# Antibody Fv variants against a Planctomycetota acetolactate synthase

Target, acetolactate synthase from a Planctomycetota bacterium (possibly a single domain): MTMMHTITVVLDAQAATIQRLLGVVRRRGFELMRLDVSRTCSDGLFQARLRVRGSRRAETLIRQIANIVEVQQVALIQAASIRAA

Starting Fv: VH: EVQLVESGGDLVKPGGSLKLSCAASGFTVINYRMSWVRQTPDKRLEWVATIRKGSDETYYPDTVKGRFTISRDNAKNTLYLQMSSLKSEDTAMYYCTRHGPSPFEGGGGMDYWGQGTSVTVSS VL: NIMMTQSPSSLAVSAGEKVTMNCKSSQSLYDSIFEANSLAWYQQKPGQSPKLLIYWASNRYSGVPDRFTGSGSGTDFTLTISSVQTEDLAVYYCHQDLSPSSQTFGGGTKLEIK

Computed backbone of the complex, before any changes:
Amino acid sequence: MTMMHTITVVLDAQAATIQRLLGVVRRRGFELMRLDVSRTCSDGLFQARLRVRGSRRAETLIRQIANIVEVQQVALIQAASIRAA
Amino acid sequence: EVQLVESGGDLVKPGGSLKLSCAASGFTVINYRMSWVRQTPDKRLEWVATIRKGSDETYYPDTVKGRFTISRDNAKNTLYLQMSSLKSEDTAMYYCTRHGPSPFEGGGGMDYWGQGTSVTVSS
Amino acid sequence: NIMMTQSPSSLAVSAGEKVTMNCKSSQSLYDSIFEANSLAWYQQKPGQSPKLLIYWASNRYSGVPDRFTGSGSGTDFTLTISSVQTEDLAVYYCHQDLSPSSQTFGGGTKLEIK
């Protein structure tokens, strides 16, 4: 079953950090549908909101994102299911 | 297996100093937000220090700011709490804690705690 | 500084009964970045270290029995044990972690089993 997931990530605002995040998304077989990145009010942090689509369980993606040392916190915002096309 | 083992608790006089250690195994401390939490004799829990994942940025409540310093040694996979200018109200069991980084690993909650090390500050 | 108030301070029930305990914060614990309340519940059995039960107000930590339910939002939160077991004898603490510079525990609720 293909599902849409919204993921919020707070991460260090360094040159390669967004690239590393997107690399994990791709390697885990998720399609990136939307990416919003903004600097938080805190020094040196990005807030990234990702909308991804995939049929694999989001748990493995979330654990891999959390393993990135520059990622401070990751959350799965309420998932909405989509039927497989 | 994740384990946290505190050591270094002792009896000290007011104004004294003490350094607590927390040996971590089963995970790499730099990859997790880590905290010290103390439990006073009346069983209240008080947060006393946090060190950020991936950096040396640290945070403290006003009650200990300027007196306590959290640090870690990544090579030894060990967390420290350096305490100075100790007061009788610092008497407590001191716990080392790990915060979960994701909704599947505790959502920022302290998912692992050590057994604690006892600190007594008295004349 | 966010104050956390728990009630009752203690209670005693028979095994099998439903228990509800409350936690109030002096300001909202809603985190707009994560769209969740930054509230956790911990269980401390006699002679043991605290253990995480509930995070983000309502998510059960791995291995926590489903008789434990967290609920609430904003400033008012509840931990419910639907059918208390003898091993649930403990002190229960709520905890807020809304910002990196502030963490606060409630004063605890002691649960005794008759």
């Amino acid at each position: 079953m293909t599902m849409m997931h919204t993921i919020t990530v707070v991460l260090d605002a360094q040159a390669a950090t967004i690239q590393r995040l997107l690399g994990v998304v791709r390697r885990r077989g998720f399609e990136l549908m939307r990416l919003d990145v903004s600097r938080t009010c805190s020094d040196g942090l990005f807030q990234a909101r990702l909308r991804v689509r995939g049929s694999r369980r989001a748990e493995t993606l979330i654990r891999q994102i959390a393993n990135i040392v520059e990622v401070q916190q990751v959350a799965l915002i309420q998932a909405a299911s989509i039927r497989a096309a | 297996e994740v384990q946290l083992v505190e050591s270094g608790g002792d009896l000290v006089k007011p104004g004294g100093s003490l350094k607590l250690s927390c040996a971590a195994s089963g995970f790499t401390v730099i990859n997790y937000r880590m905290s010290w939490v103390r439990q006073t004799p009346d069983k209240r829990l008080e947060w006393v220090a946090t060190i950020r994942k991936g950096s040396d940025e640290t945070y403290y409540p006003d009650t200990v700011k300027g007196r306590f310093t959290i640090s870690r040694d990544n090579a030894k996979n060990t967390l420290y709490l350096q305490m100075s200018s100790l007061k009788s109200e610092d008497t407590a069991m001191y716990y080392c804690t790990r915060h979960g980084p994701s909704p599947f690993e505790g959502g920022g909650g302290m998912d692992y705690w050590g057994q604690g090390t006892s600190v007594t500050v008295s004349s | 500084n966010i104050m956390m108030t728990q009630s009752p301070s203690s209670l005693a029930v028979s095994a099998g009964e439903k228990v509800t305990m409350n936690c109030k914060s002096s300001q909202s614990l809603y985190d707009s970045i994560f769209e969740a309340n930054s509230l956790a519940w911990y269980q401390q059995k006699p002679g043991q270290s605290p253990k995480l039960l509930i995070y983000w107000a309502s998510n059960r930590y791995s291995g926590v029995p489903d008789r434990f339910t967290g609920s609430g939002s904003g400033t008012d939160f509840t931990l419910t044990i639907s059918s208390v077991q003898t091993e649930d004898l403990a002190v229960y603490y709520c905890h807020q972690d809304l910002s990196p510079s502030s963490q606060t525990f409630g004063g605890g609720t002691k649960l005794e089993i008759k």

The site combined strands (including T8, V10, D12, Q47, R49 and Q72 to I77), a helix (E59 to N67) and the loop around V69. Binder residues are marked VH or VL, and unmarked residues are the target's. Numbering is sequential along each chain. All structures and outcomes came from computation, with nothing measured experimentally. Each variant was made from, and compared with, the best design so far, called the parent.

## VH T58M/F104P/E105F

VH T58 had no stable contact, VH F104 lay against E59 and I62, and VH E105 formed a salt bridge with R63. The variant ranked worse and was dropped. It could not be placed reliably, perhaps because it surrendered both a ring and a charge pair on the helix.

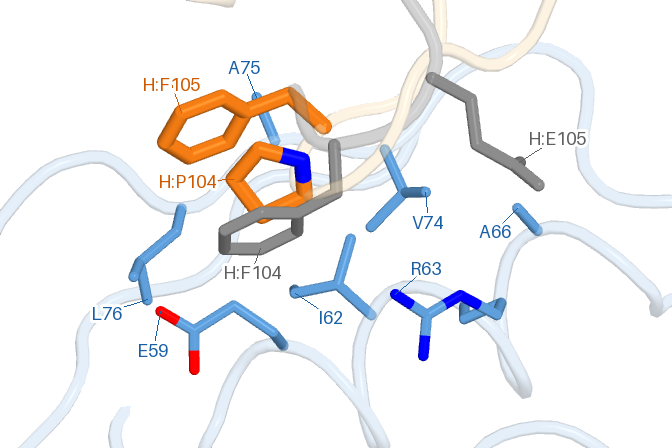
VH F104P/E105F near E59, I62 and R63, with old side chains gray, new ones orange and target residues blue. Dashes in these pictures mark polar contacts in a single prediction; a bond that most other predictions lack is treated as absent in the text.

## VH P103E

VH P103 rested on I62 and V74. Glutamate outperformed it in silico, and this variant became the parent. The new residue lay against L76 and hydrogen-bonded to its backbone, although VH R52 lost its hydrogen bond to Q72. A long polar side chain probably suited this exposed strand backbone, which proline's ring could not hydrogen-bond to.

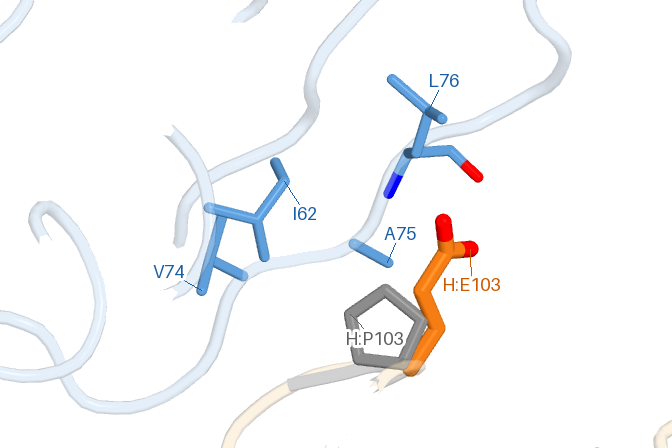
VH P103E near I62, V74 and L76.

## VL F34I

VL F34 spread across T8, V10, Q73, V74 and A75. Predicted affinity fell sharply, and the parent stayed. No dependable pose emerged, suggesting that in this parent a smaller, branched side chain could not replace the ring's coverage of the sheet.

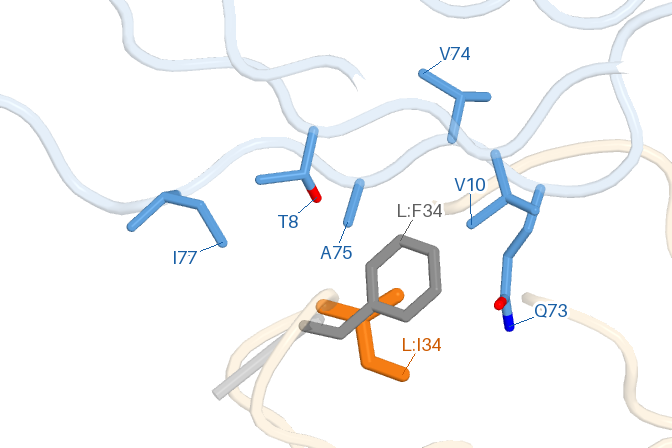
VL F34I near T8, V10 and Q73 to A75.

## VL I33N

VL I33 touched V10 and Q47, and its backbone hydrogen-bonded to R49. The swap ranked far worse and was discarded. Its placement was uncertain, but a short polar amide plausibly made a poor partner for nonpolar V10.

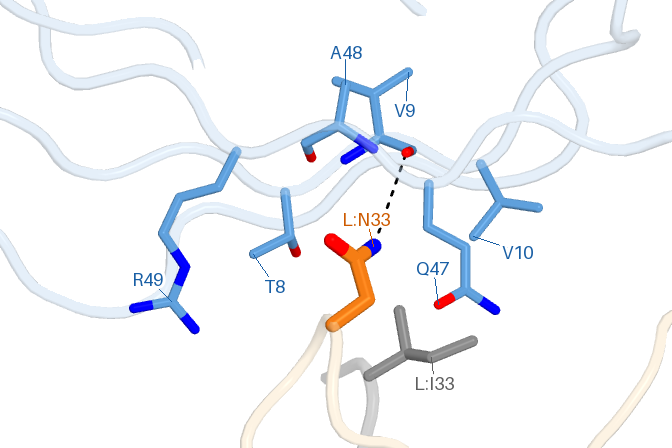
VL I33N near V10, Q47 and R49.

## VH G54L

VH G54 only grazed V69. Leucine underperformed badly in silico and was not kept. The model found no trustworthy pose; the bulk may have crowded the target loop, or CDR-H2 may have needed glycine's backbone freedom.

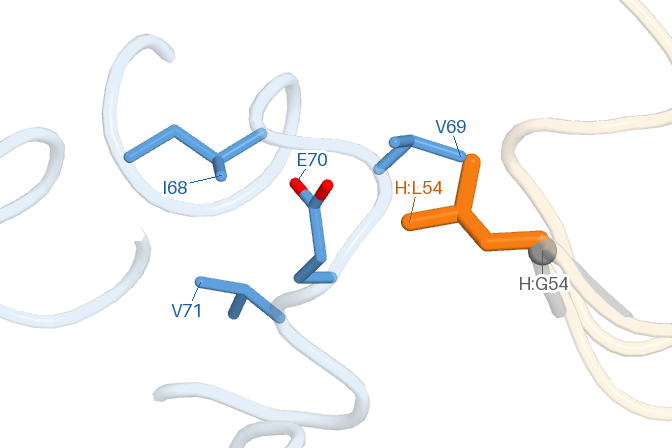
VH G54L near I68 to V71, laid onto the parent's pose.

## VH N31R/K53R/E103F

VH N31 brushed V69, and VH E103 held the L76 backbone. VH K53 hydrogen-bonded to the backbones of A66, I68 and V71 and lay against V69, V71 and Q72. This combination ranked far worse, leaving the parent unchanged. No convincing complex formed in the model. Arginine may have fitted poorly where lysine's compact tip sat, and phenylalanine could not make glutamate's hydrogen bond, but neither effect was isolated.

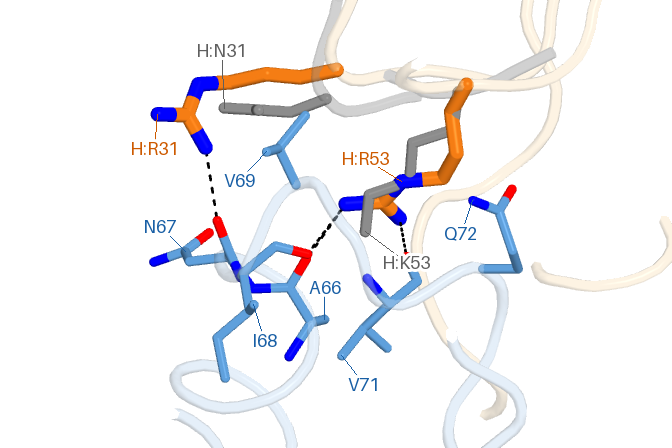
VH K53R/N31R near A66 to V69, V71 and Q72.

## VH I30F/Y59K/F104Y

VH I30 scarcely reached V69, VH Y59 had no lasting contact, and VH F104 covered E59 and I62. Predicted affinity rose, and all three swaps were carried forward. VH F30 settled on V69 and VH Y104 added R63, while VH K59 stayed unengaged. Elsewhere, VH R52 gained L45 and VL W56 gained A75. Broader aromatic packing was a plausible cause, though no swap could be credited alone.

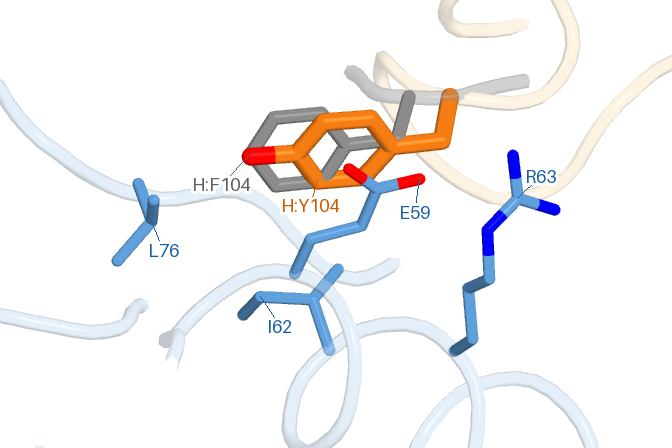
VH F104Y near E59, I62 and R63.

## VH R52K/G109A and VL I33L/F34I

VH R52 paired with D12 and touched L45 and Q72, while VH G109 had no regular partner. VL I33 met V10, Q47 and R49, and VL F34 still spanned the sheet. The variant ranked better and became the parent.

VH K52 kept the salt bridge and Q72 but left L45; VH A109 remained unengaged. VL L33 lay against T40 and Q47, with backbone hydrogen bonds to T8 and Q47, and VL I34 retained only Q73. Since VL F34I alone had ranked far worse, its effect apparently depended on context. A reseated CDR-L1 may have compensated for the missing ring.

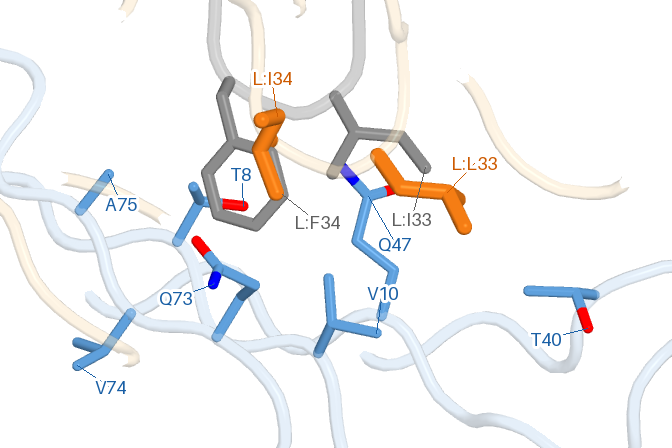
VL I33L/F34I near T8, V10, T40, Q47 and Q73.

## VH F30G/K52Y/Y104I and VL E35K

VH F30 covered V69, VH K52 paired with D12, and VH Y104 lay along the helix. VL E35 paired with R49 and touched I77. Predicted affinity dropped steeply, so the parent stood. The pose was unresolved. The swaps removed the charges for both salt bridges and put lysine near positive R49, any of which could have hurt.

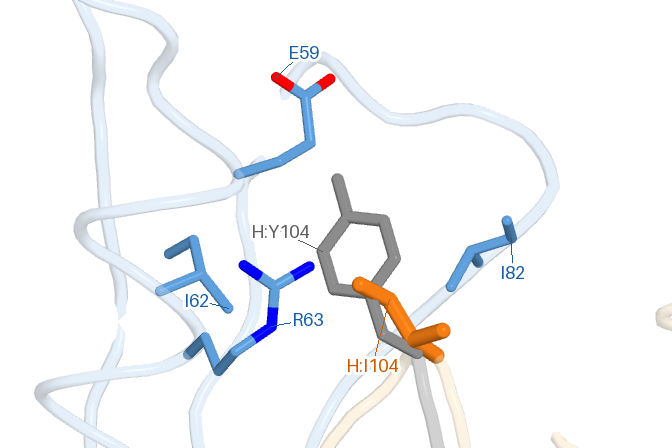
VH Y104I near E59, I62 and R63.

## VH F30I/E103M/G107V and VL L33Q

VH F30 met V69, VH E103 met A75 and the L76 backbone, and VH G107 skimmed Q73. VL L33 was tied to T8, T40 and Q47. The variant underperformed by a wide margin in silico and was set aside.

The pose shifted. VH M103 lay against A75 and L76 and made a main-chain hydrogen bond with V74, and VH V107 pressed on Q73. However, VH I30 left V69, VL Q33 kept only a hydrogen bond to Q47, VL I34 lost Q73, and VL E35 lost I77. The loosened CDR-L1 probably helped outweigh the additions in CDR-H3.

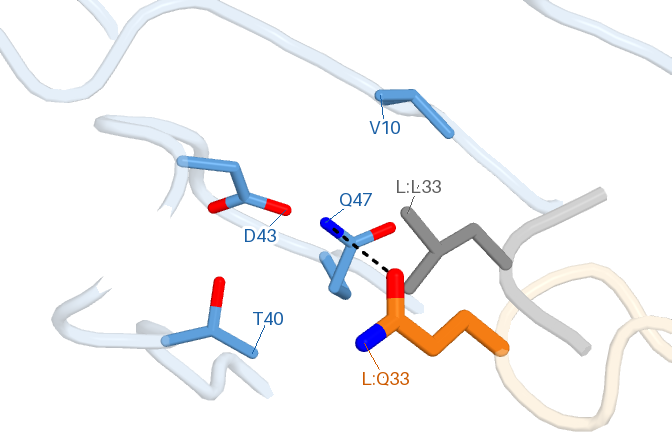
VL L33Q near V10, T40 and Q47.

## VH K52R/G54I/Y104I and VL S99L

VH K52 engaged D12 and Q72, VH G54 bordered V69, and VH Y104 covered the helix. VL S99 had no persistent contact. These swaps ranked far worse and were dropped. No reliable pose was found. Arginine had served at VH 52 before, so bulk at VH 54 or the missing ring at VH 104 seemed likelier causes.

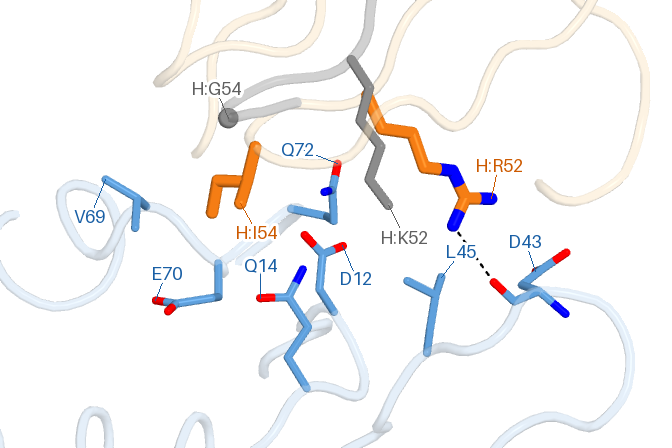
VH K52R/G54I near D12, L45, V69 and Q72.

## VH G108I

VH G108 made only a glancing contact with Q73. Predicted affinity fell heavily, and glycine stayed. The variant could not be positioned with confidence, possibly because a branched side chain restricted the glycine-rich CDR-H3 or crowded Q73.

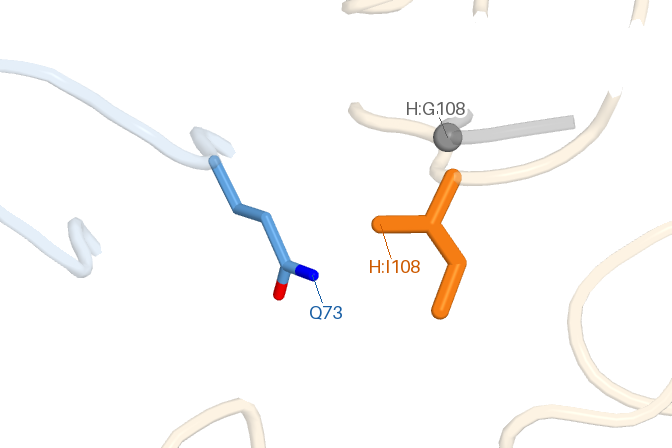
VH G108I beside Q73.

## VH K52R/E57K/Y104I and VL L33I

VH K52 held D12 and Q72, VH E57 had no settled partner, VH Y104 spanned E59, I62 and R63, and VL L33 engaged T8, T40 and Q47. The variant ranked far below the parent, which was retained.

VH R52 kept its partners and added L45 and a hydrogen bond to the D43 backbone. VH K57 grazed D43 and G44, VH K53 gained packing against Q72, and VL I34 reached A75. Yet VH I104 touched only E59, and VL I33 lost T40 and the hydrogen bond to Q47. Those losses may have mattered more than the gains.

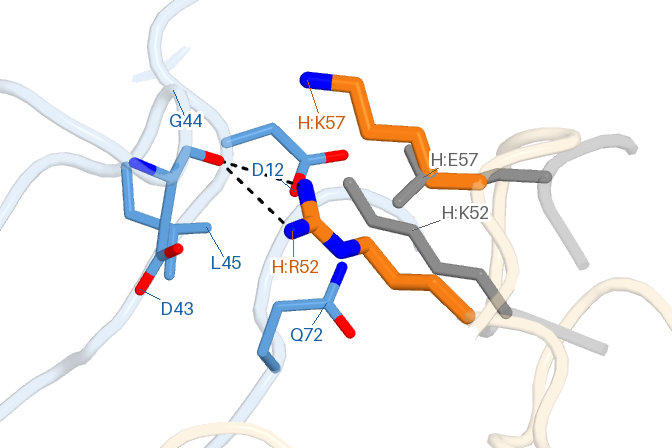
VH K52R/E57K near D12, D43, G44 and L45.

## VH N31V and VL S32H/I34N

VH N31 skirted N67 to V69, the VL S32 backbone hydrogen-bonded to Q47, and VL I34 rested on Q73. In silico the variant greatly underperformed, and it was not adopted. VH V31 remained marginal, and VL H32 and VL N34 kept the earlier contacts, but VL L33 lost its hydrogen bond to T8. That hinted at a disturbed CDR-L1 without fully explaining so large a drop.

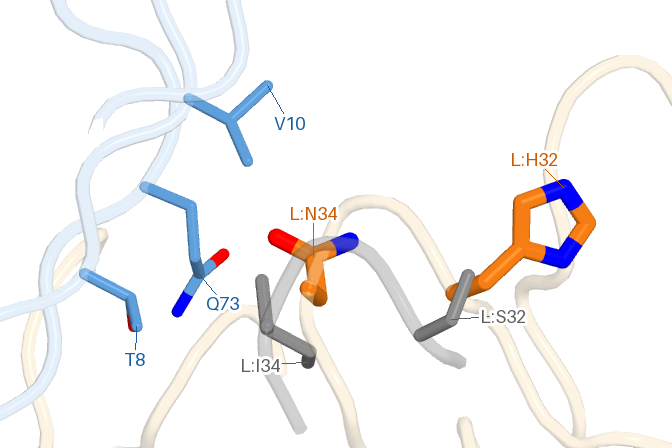
VL I34N/S32H near T8, V10 and Q73.

## VH K52L/G100N/Y104H and VL L33Y

VH K52 paired with D12, VH G100 brushed Q73, VH Y104 lay on the helix, and VL L33 sat against T40 and Q47. The set ranked far worse and was discarded. Its pose was indeterminate. Leucine could not pair with D12, and tyrosine may have been too large beside Q47, but the causes could not be separated.

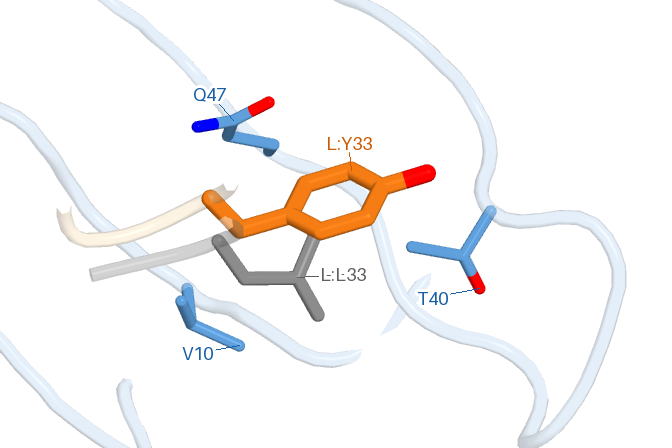
VL L33Y near V10, T40 and Q47, laid onto the parent's pose.

## VH S102P/Y104E/E105Y

VH S102 lightly touched I62, A66 and V74, and VH Y104 covered E59, I62 and R63. VH E105 by now only grazed R63. Predicted affinity fell markedly, and the parent remained. No credible pose resulted. Glutamate at VH 104 would have faced acidic E59 and nonpolar I62, and proline may have distorted the loop.

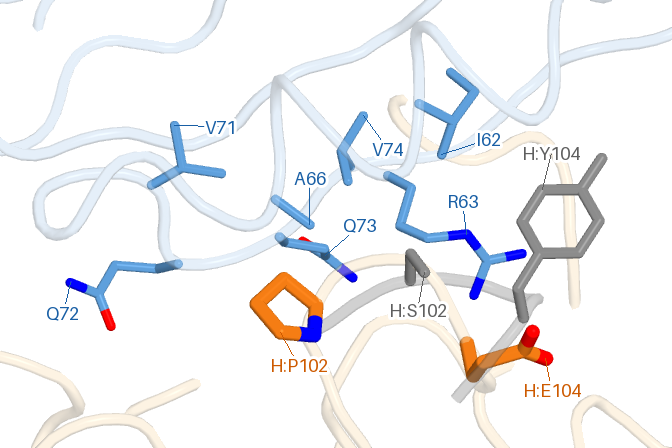
VH S102P/Y104E near I62, R63, A66 and V74.

## The resulting design

The best design carried VH I30F/R52K/Y59K/P103E/F104Y/G109A and VL I33L/F34I. It ranked far better than the start, with a moderately confident predicted interface.

Its sequences: VH: EVQLVESGGDLVKPGGSLKLSCAASGFTVFNYRMSWVRQTPDKRLEWVATIKKGSDETKYPDTVKGRFTISRDNAKNTLYLQMSSLKSEDTAMYYCTRHGPSEYEGGGAMDYWGQGTSVTVSS VL: NIMMTQSPSSLAVSAGEKVTMNCKSSQSLYDSLIEANSLAWYQQKPGQSPKLLIYWASNRYSGVPDRFTGSGSGTDFTLTISSVQTEDLAVYYCHQDLSPSSQTFGGGTKLEIK

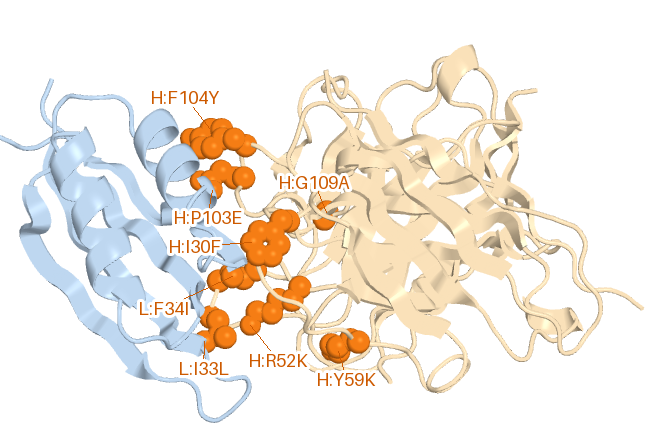
The final complex, with the target pale blue, the binder pale orange and changed side chains as orange spheres.

## What this target wants

The predictions favored hydrogen bonds to exposed target backbone. VH K53 reached A66, I68 and V71, the VH P101 main chain paired with V74, and VH E103 reached L76, the only gain traced to a single swap. They also favored complementary charges: lysine or arginine at VH 52 for D12, and glutamate at VL 35 for R49.

The top-ranked design had large aromatics at VH 104, over E59, I62 and R63, and at VH 30, on V69, with VL W56 against A75. VL 33 suited an aliphatic side chain, finally leucine, with the CDR-L1 backbone bonded to T8 and Q47. VL 34 suited a hydrophobic residue, although isoleucine ranked well only alongside other swaps.

The clearest things to avoid, each tested alone, were bulky replacements for VH G54 and VH G108 and asparagine at VL 33. Variants that removed the D12 or R49 charge partner, or the phenylalanine or tyrosine at VH 104, also ranked worse, but always carried other swaps.